Client: A tryptophan sits in a strand near the C terminus of my target, UPF0102 protein GX667_01950 from Gammaproteobacteria. How does my minibinder meet that site?

The target sequence: MTNSITEGRHGESIAQKFLEQQGFSLITQNYYARYGEIDLIMSDEKILIFVEVRVRNNPYYGSAIESITDAKIEKFRQTVELYLQEHPTDLPVRIDVIGIQDSHIPNPEIEWVQNAF

The starting binder: MLAIALRLKKDGTLKVTIFRSDDGSSAPLKTFEIKNGKIVTYVDLRKPDKDKRVRVTVTLNKNGIISYSIEEI

Modelled complex:
């Protein structure tokens, strides 16, 4: 599944550029901890966001948060908590999901789910 | 807890869906589209108080920048 790994990295780049256009700056990408990984950590001086990027190339256009399991949500939250213990902040925090449909075309459709979980 | 899904369509239209993220239903509370400008809408929250209402403002400017705010009223 070499294409899936390549699509994941390409999808993260698309999501980062989109969020930069929205006024966010990258703090960290691919933050790894014991319980999981956070694809993008970004901030706009008002809020700190933790971003899960999902790439989908199938013909079904459900929401990017569709079928994210409770177990994955909990692992993601645990990873966020570890990050905040190591990097304290006074900023509000939020968890967002970016969905990218058909990442190989020039202008892929982007769904930004703010405050997803 | 309110979540907002923002889908930027190929024709430049922003599809906005407001829903509750805490019950897993994904049923929308409001759905609307904007191409350029500001929309103010109101969502009635049933928890913890059925009279609780919030004002949601969504803006898409000419440069493609999206912002929103939620204010309890």
């Amino acid at each position: 599944m070499t294409n899936s790994i390549t699509e994941g990295r390409h999808g993260e780049s698309i999501a980062q550029k989109f969020l930069e256009q929205q006024g966010f700056s990258l703090i960290t990408q691919n933050y790894y901890a014991r319980y999981g990984e956070i694809d993008l950590i970004m901030s706009d001086e008002k809020i700190l966001i933790f971003v899960e990027v999902r790439v989908r190339n199938n013909p079904y256009y459900g929401s990017a948060i569709e079928s994210i399991t409770d177990a994955k949500i909990e692992k993601f939250r645990q990873t966020v908590e570890l990050y905040l213990q190591e990097h304290p902040t006074d900023l509000p925090v939020r968890i967002d999901v970016i969905g990218i449909q058909d990442s190989h075309i020039p202008n892929p459709e982007i769904e930004w789910v703010q405050n997803a979980f | 807890m309110l979540a907002i899904a923002l889908r930027l369509k190929k024709d430049g239209t922003l599809k906005v869906t407001i829903f509750r993220s805490d019950d897993g239903s994904s049923a929308p509370l409001k759905t609307f589209e904007i191409k350029n400008g500001k929309i103010v809408t109101y969502v009635d929250l049933r928890k913890p108080d059925k009279d609780k209402r919030v004002r949601v403002t969504v803006t898409l400017n000419k440069n493609g920048i999206i912002s929103y705010s939620i204010e309890e009223i």

Consultant: The structures and every change in binding come from computation, not measurement. That tryptophan is W112. The binder's first strand runs alongside it, with I4, L6 and L8 pairing backbone to backbone with target Q114, W112 and I110. The binder's sixth strand hydrogen-bonds to target Q114 and to Q22 in a helix.

Client: What does S21I do to the binder?

Consultant: It is predicted to leave binding about the same. This loop serine only grazes target N115 and A116. Isoleucine also brushes target F117, but gains no firm packing.

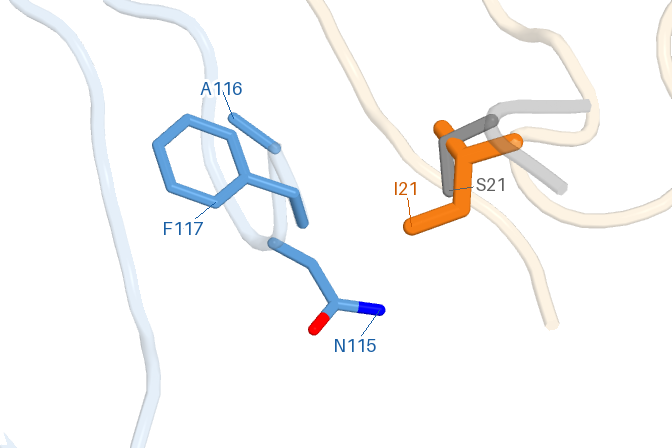
S21I near target N115, A116 and F117, with the old side chain gray, the new one orange and target residues blue. Throughout, dashed lines are the polar contacts of just the one model drawn; only those that persist from model to model count as bonds in the text.

Client: And I4V, in the first strand?

Consultant: No real change in binding is expected. Valine keeps the backbone pairing with target Q114, so isoleucine's extra carbon seems dispensable.

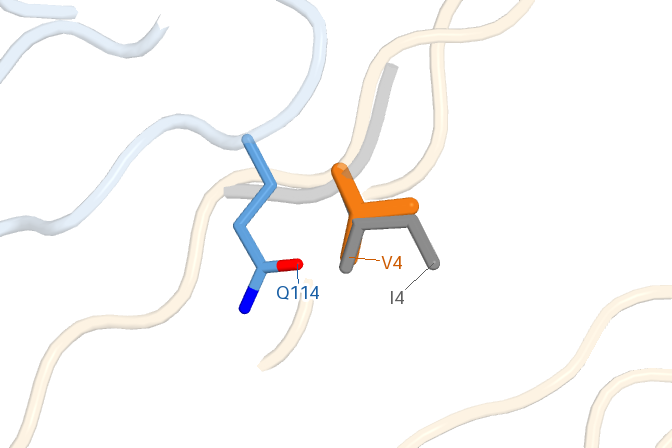
I4V beside target Q114.

Client: What about K9R?

Consultant: Predicted binding stays level. Both side chains are positive, but from this first-strand position either one only skims target E109, without a salt bridge.

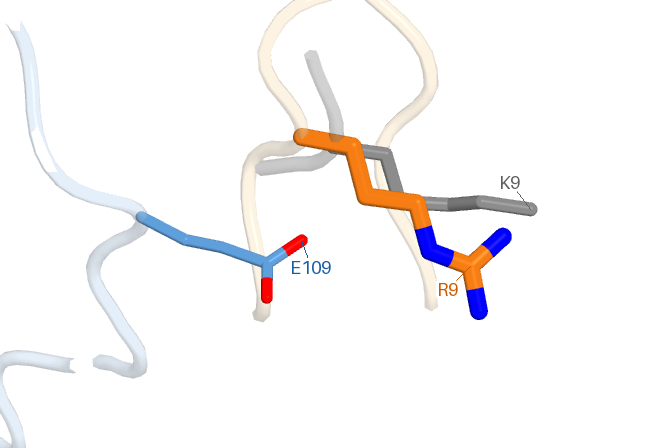
K9R beside target E109.

Client: Suppose A5V, L6M and R7H come together?

Consultant: That mutant is expected to be a far weaker binder, and it has no reliable placement on the target. In the starting design, binder A5 lightly touches the target strand, L6 rests against target W112 and Q114, and R7 forms a salt bridge with target E111. Histidine, shorter and mostly neutral, would probably lose that bridge, but the blame cannot be assigned to one substitution.

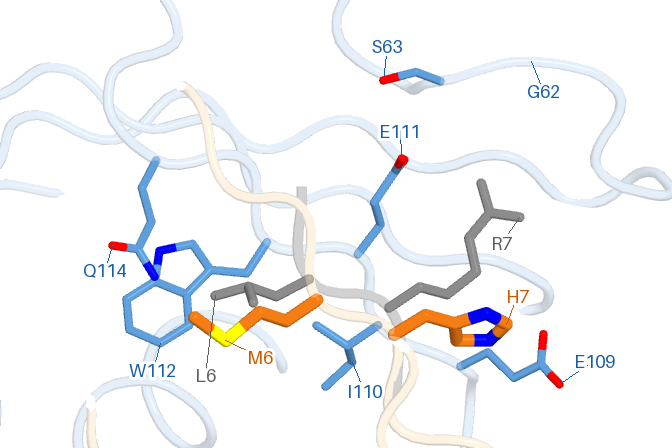
R7H and L6M with nearby target residues, including E109, E111, W112 and Q114.

Client: How does L2A fare?

Consultant: It is predicted to weaken binding greatly, leaving no dependable bound arrangement. Binder L2 begins the first strand and hydrogen-bonds through its backbone to target N115. Alanine could do that too, so the contacts don't explain the loss. Perhaps leucine helps hold the strand in place.

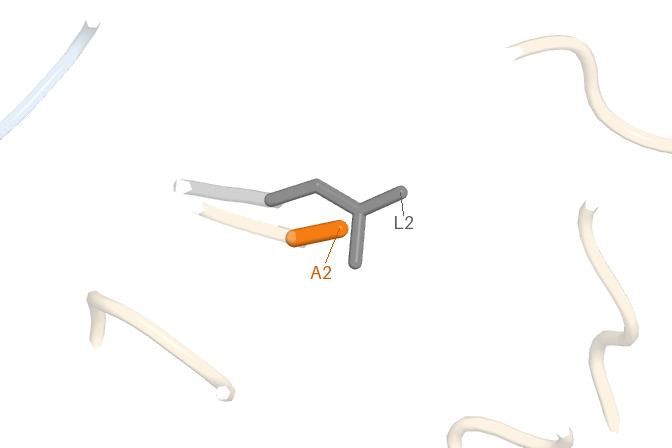
L2A, with no target residue close enough to show.

Client: And L8Q, further along that strand?

Consultant: Binding is expected to be much the same. The backbone pairing with target I110 gives way to glancing contact with E109 and I110, suggesting that this end of the pairing can loosen at little cost.

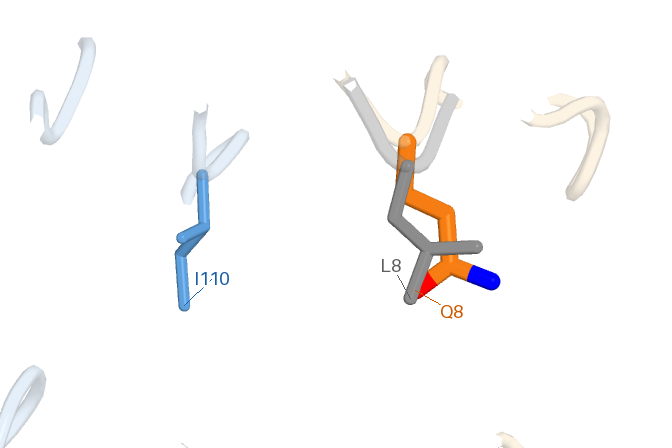
L8Q beside target I110.

Client: What happens with A5D, R7D and S21V?

Consultant: They are predicted to weaken binding severely, so the starting sequence remains the best design so far. No trustworthy complex emerges. The aspartates would bring negative charge near target E109 and E111 while removing the arginine that bridged to E111. Repulsion is a plausible cause, though neither aspartate is separated from the other or from the loop substitution.

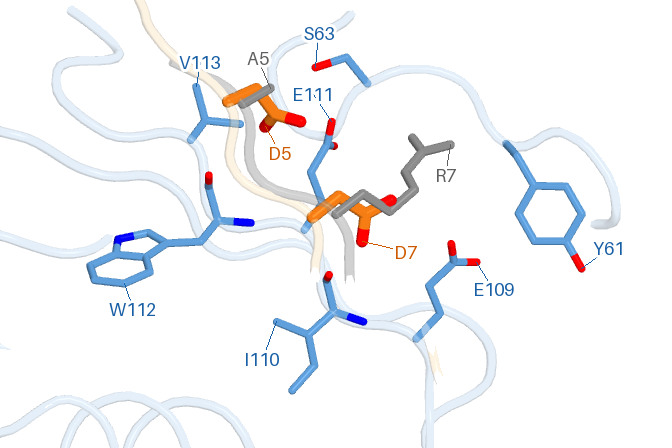
R7D and A5D laid onto the earlier design's pose, near target residues including E109, E111 and V113.

Client: What about M1H, at the binder's tip?

Consultant: It is predicted to strengthen binding, and is carried forward. Methionine lay against target N115, whereas histidine's polar ring hydrogen-bonds to that residue's backbone. Binder R7 also gains packing against target Y61. Either contact may contribute.

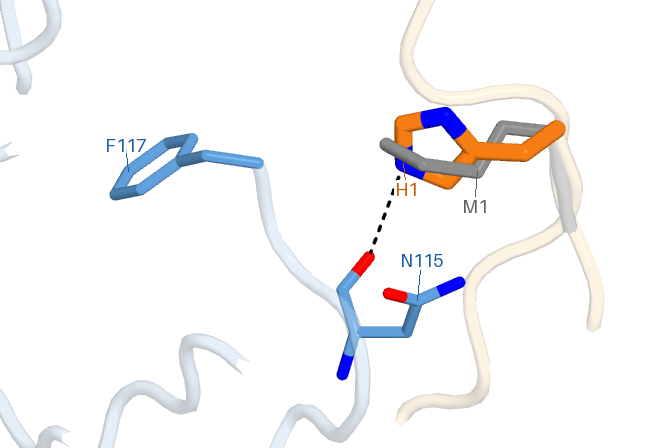
M1H beside target N115 and F117.

Client: And G64N on top of that?

Consultant: This mutant is expected to be a stronger binder and becomes the best design so far. The sixth-strand backbone bonds to target Q22 with either residue, so the contacts offer no explanation. Replacing flexible glycine may steady the strand.

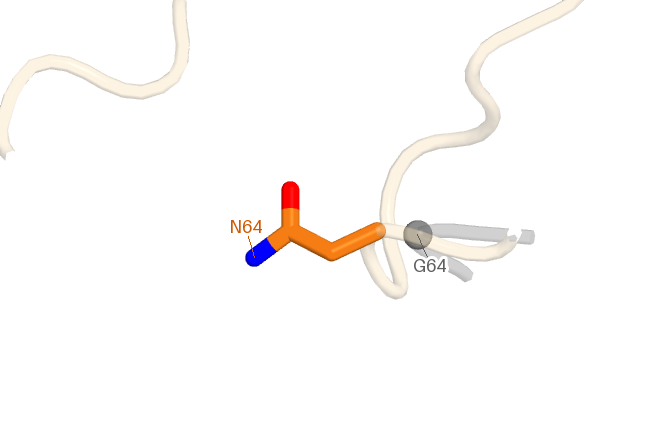
G64N, with no target residue near enough to draw.

Client: What do K10P, F19K and Y68T do together?

Consultant: They are predicted to strengthen binding greatly, and all are kept. In a binder loop, K10 grazed target I105 and N107, while proline makes no lasting contact. In the second strand, F19 nestled against target I65 and V113, while lysine hardly reaches I65. In the sixth, threonine retains tyrosine's hydrogen bonding and packing with target Q114, using a smaller hydroxyl-bearing side chain well suited to strands.

Elsewhere, binder I66 gains packing against target W112. Binder H1 loses its bond to target N115 and its packing with F117, and binder I4 stops leaning on target Q114. The sheet may sit better around the tryptophan, but no single substitution can take the credit.

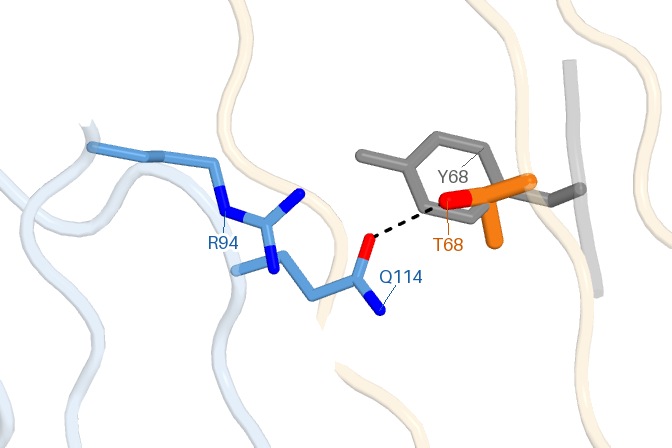
Y68T beside target R94 and Q114.

Client: How does K9R behave in this background?

Consultant: Predicted binding is essentially unchanged. Neither lysine nor arginine holds a contact with the target here, and lysine stays.

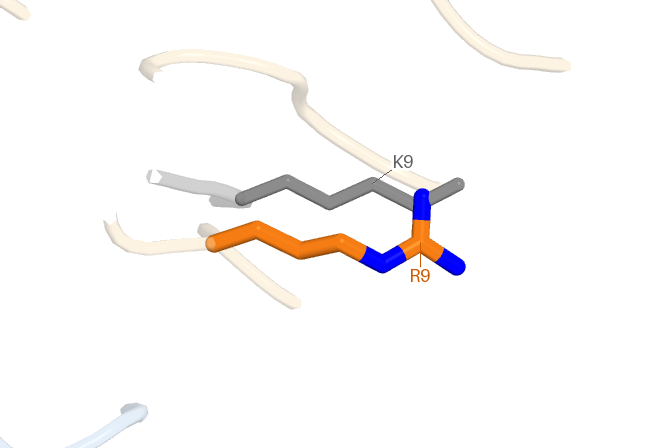
K9R, with no target residue within drawing range.

Client: And I65K, in the binder's sixth strand?

Consultant: It is expected to bind about equally well, and isn't kept. Isoleucine skirts target Q21 and Q22. The longer lysine settles against Q22, apparently to little benefit.

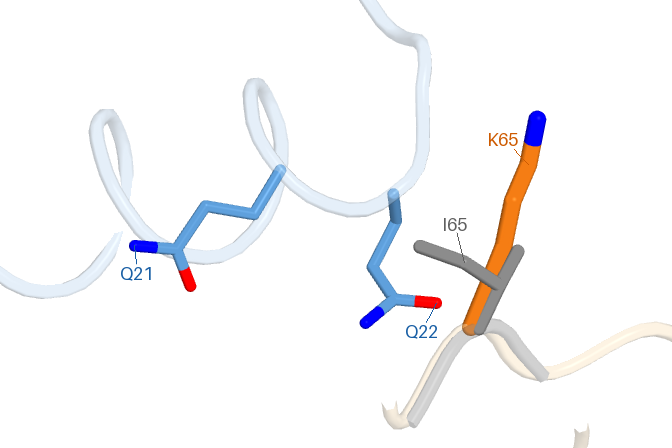
Binder I65K beside target Q21 and Q22.

Client: What about its neighbor, I66Q?

Consultant: That is predicted to weaken binding, so isoleucine stays. It fits against target Q22 and W112 while its backbone bonds to Q22, but glutamine keeps no stable contact. Binder I65 takes over bonding to Q22 and packing with W112, and binder N64 loses its bond to Q22. This suggests the strand shifts to offer the tryptophan a hydrophobic partner instead of a polar amide.

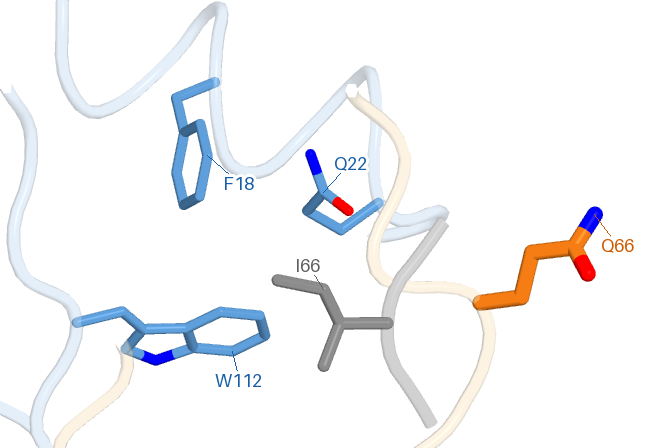
I66Q with target F18, Q22 and W112.

Client: What does S26I do?

Consultant: Binding is predicted to hold steady, and the substitution is dropped. This loop serine has no persistent target contact. Isoleucine reaches target E66, but a charged glutamate probably offers a hydrophobic group little reward.

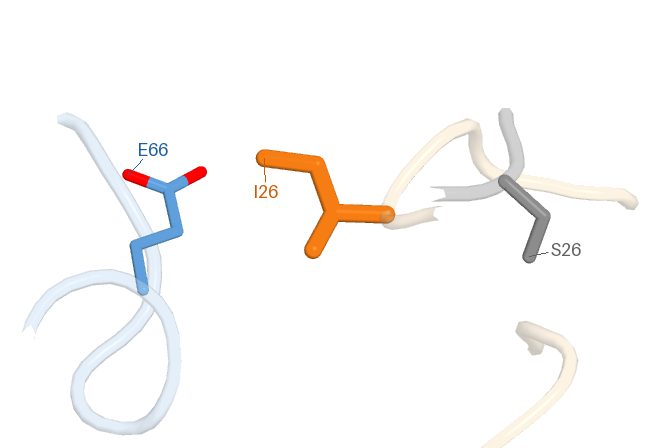
S26I beside target E66.

Client: And A5V, L6K and L8V combined?

Consultant: The mutant is expected to be a much weaker binder and is set aside. It does add contacts: where the old residues made only slight contact, binder V5 presses on target E111 and V113, and V8 meets target F18 and pairs with the I110 backbone. Binder K6 keeps leucine's pairing and packing and adds a hydrogen bond to target Q114, while binder T68 loses its own bond there.

Placing a charge against target W112 may be costly. However, A5V also appears in the earlier mutant with L6M and R7H, and none of these substitutions is isolated.

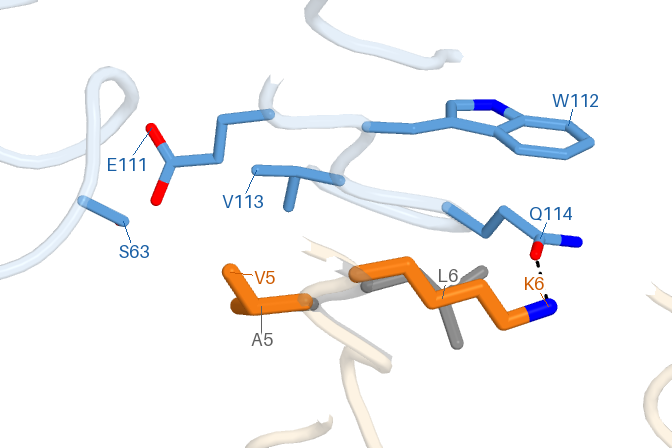
L6K and A5V with target S63, E111, W112, V113 and Q114.

Client: What about A3L?

Consultant: It is predicted to make little difference to binding, so alanine stays. This first-strand residue lightly touches target V113 through A116. Leucine lies more firmly against V113 and A116, but the extra hydrophobic contact brings no evident gain.

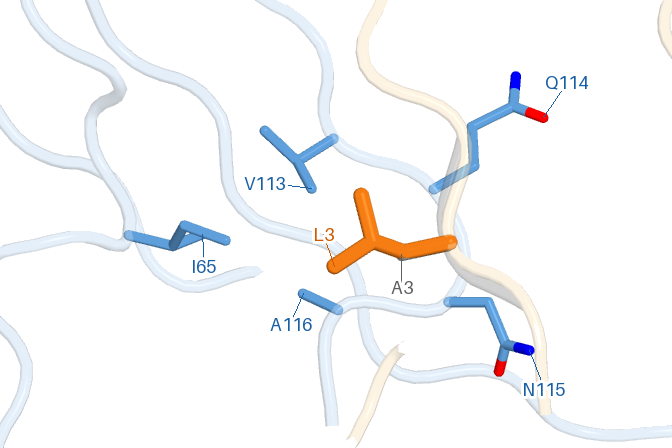
A3L with target I65, V113, Q114, N115 and A116.

Client: Which design comes out best overall?

Consultant: The one carrying M1H, K10P, F19K, G64N and Y68T. It is expected to be a far stronger binder than the start, and its interface is modelled with confidence.

Its sequence: HLAIALRLKPDGTLKVTIKRSDDGSSAPLKTFEIKNGKIVTYVDLRKPDKDKRVRVTVTLNKNNIISTSIEEI

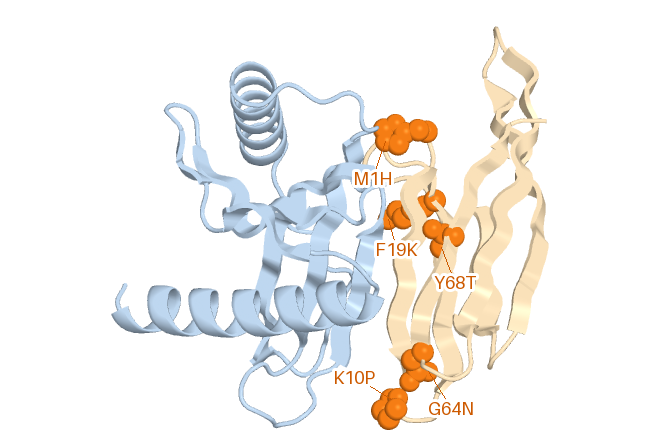
The whole final complex, target pale blue and binder pale orange, with side chains that differ from the start as orange spheres.

Client: So what does this target want from a binder?

Consultant: The predictions favor a first strand that pairs with target Q114 and W112 through binder positions 4 and 6. Position 4 accepts isoleucine or valine, and leucine is strongly preferred to alanine at 2. The best design also keeps L6 against target W112 and R7 bridging to target E111, though the evidence for those comes from combined substitutions. Histidine is favored at binder position 1, beside target N115.

In the sixth strand, they favor asparagine over glycine at 64 and hydrophobic isoleucine at 66 against target Q22 and W112, with threonine at 68 preserving the hydrogen bond to target Q114. Extra packing from binder positions 3, 26 or 65 adds little. The predictions argue against shrinking L2 or making I66 polar and, less certainly, against acidic residues facing the target's E109 and E111 or a charge beside its tryptophan.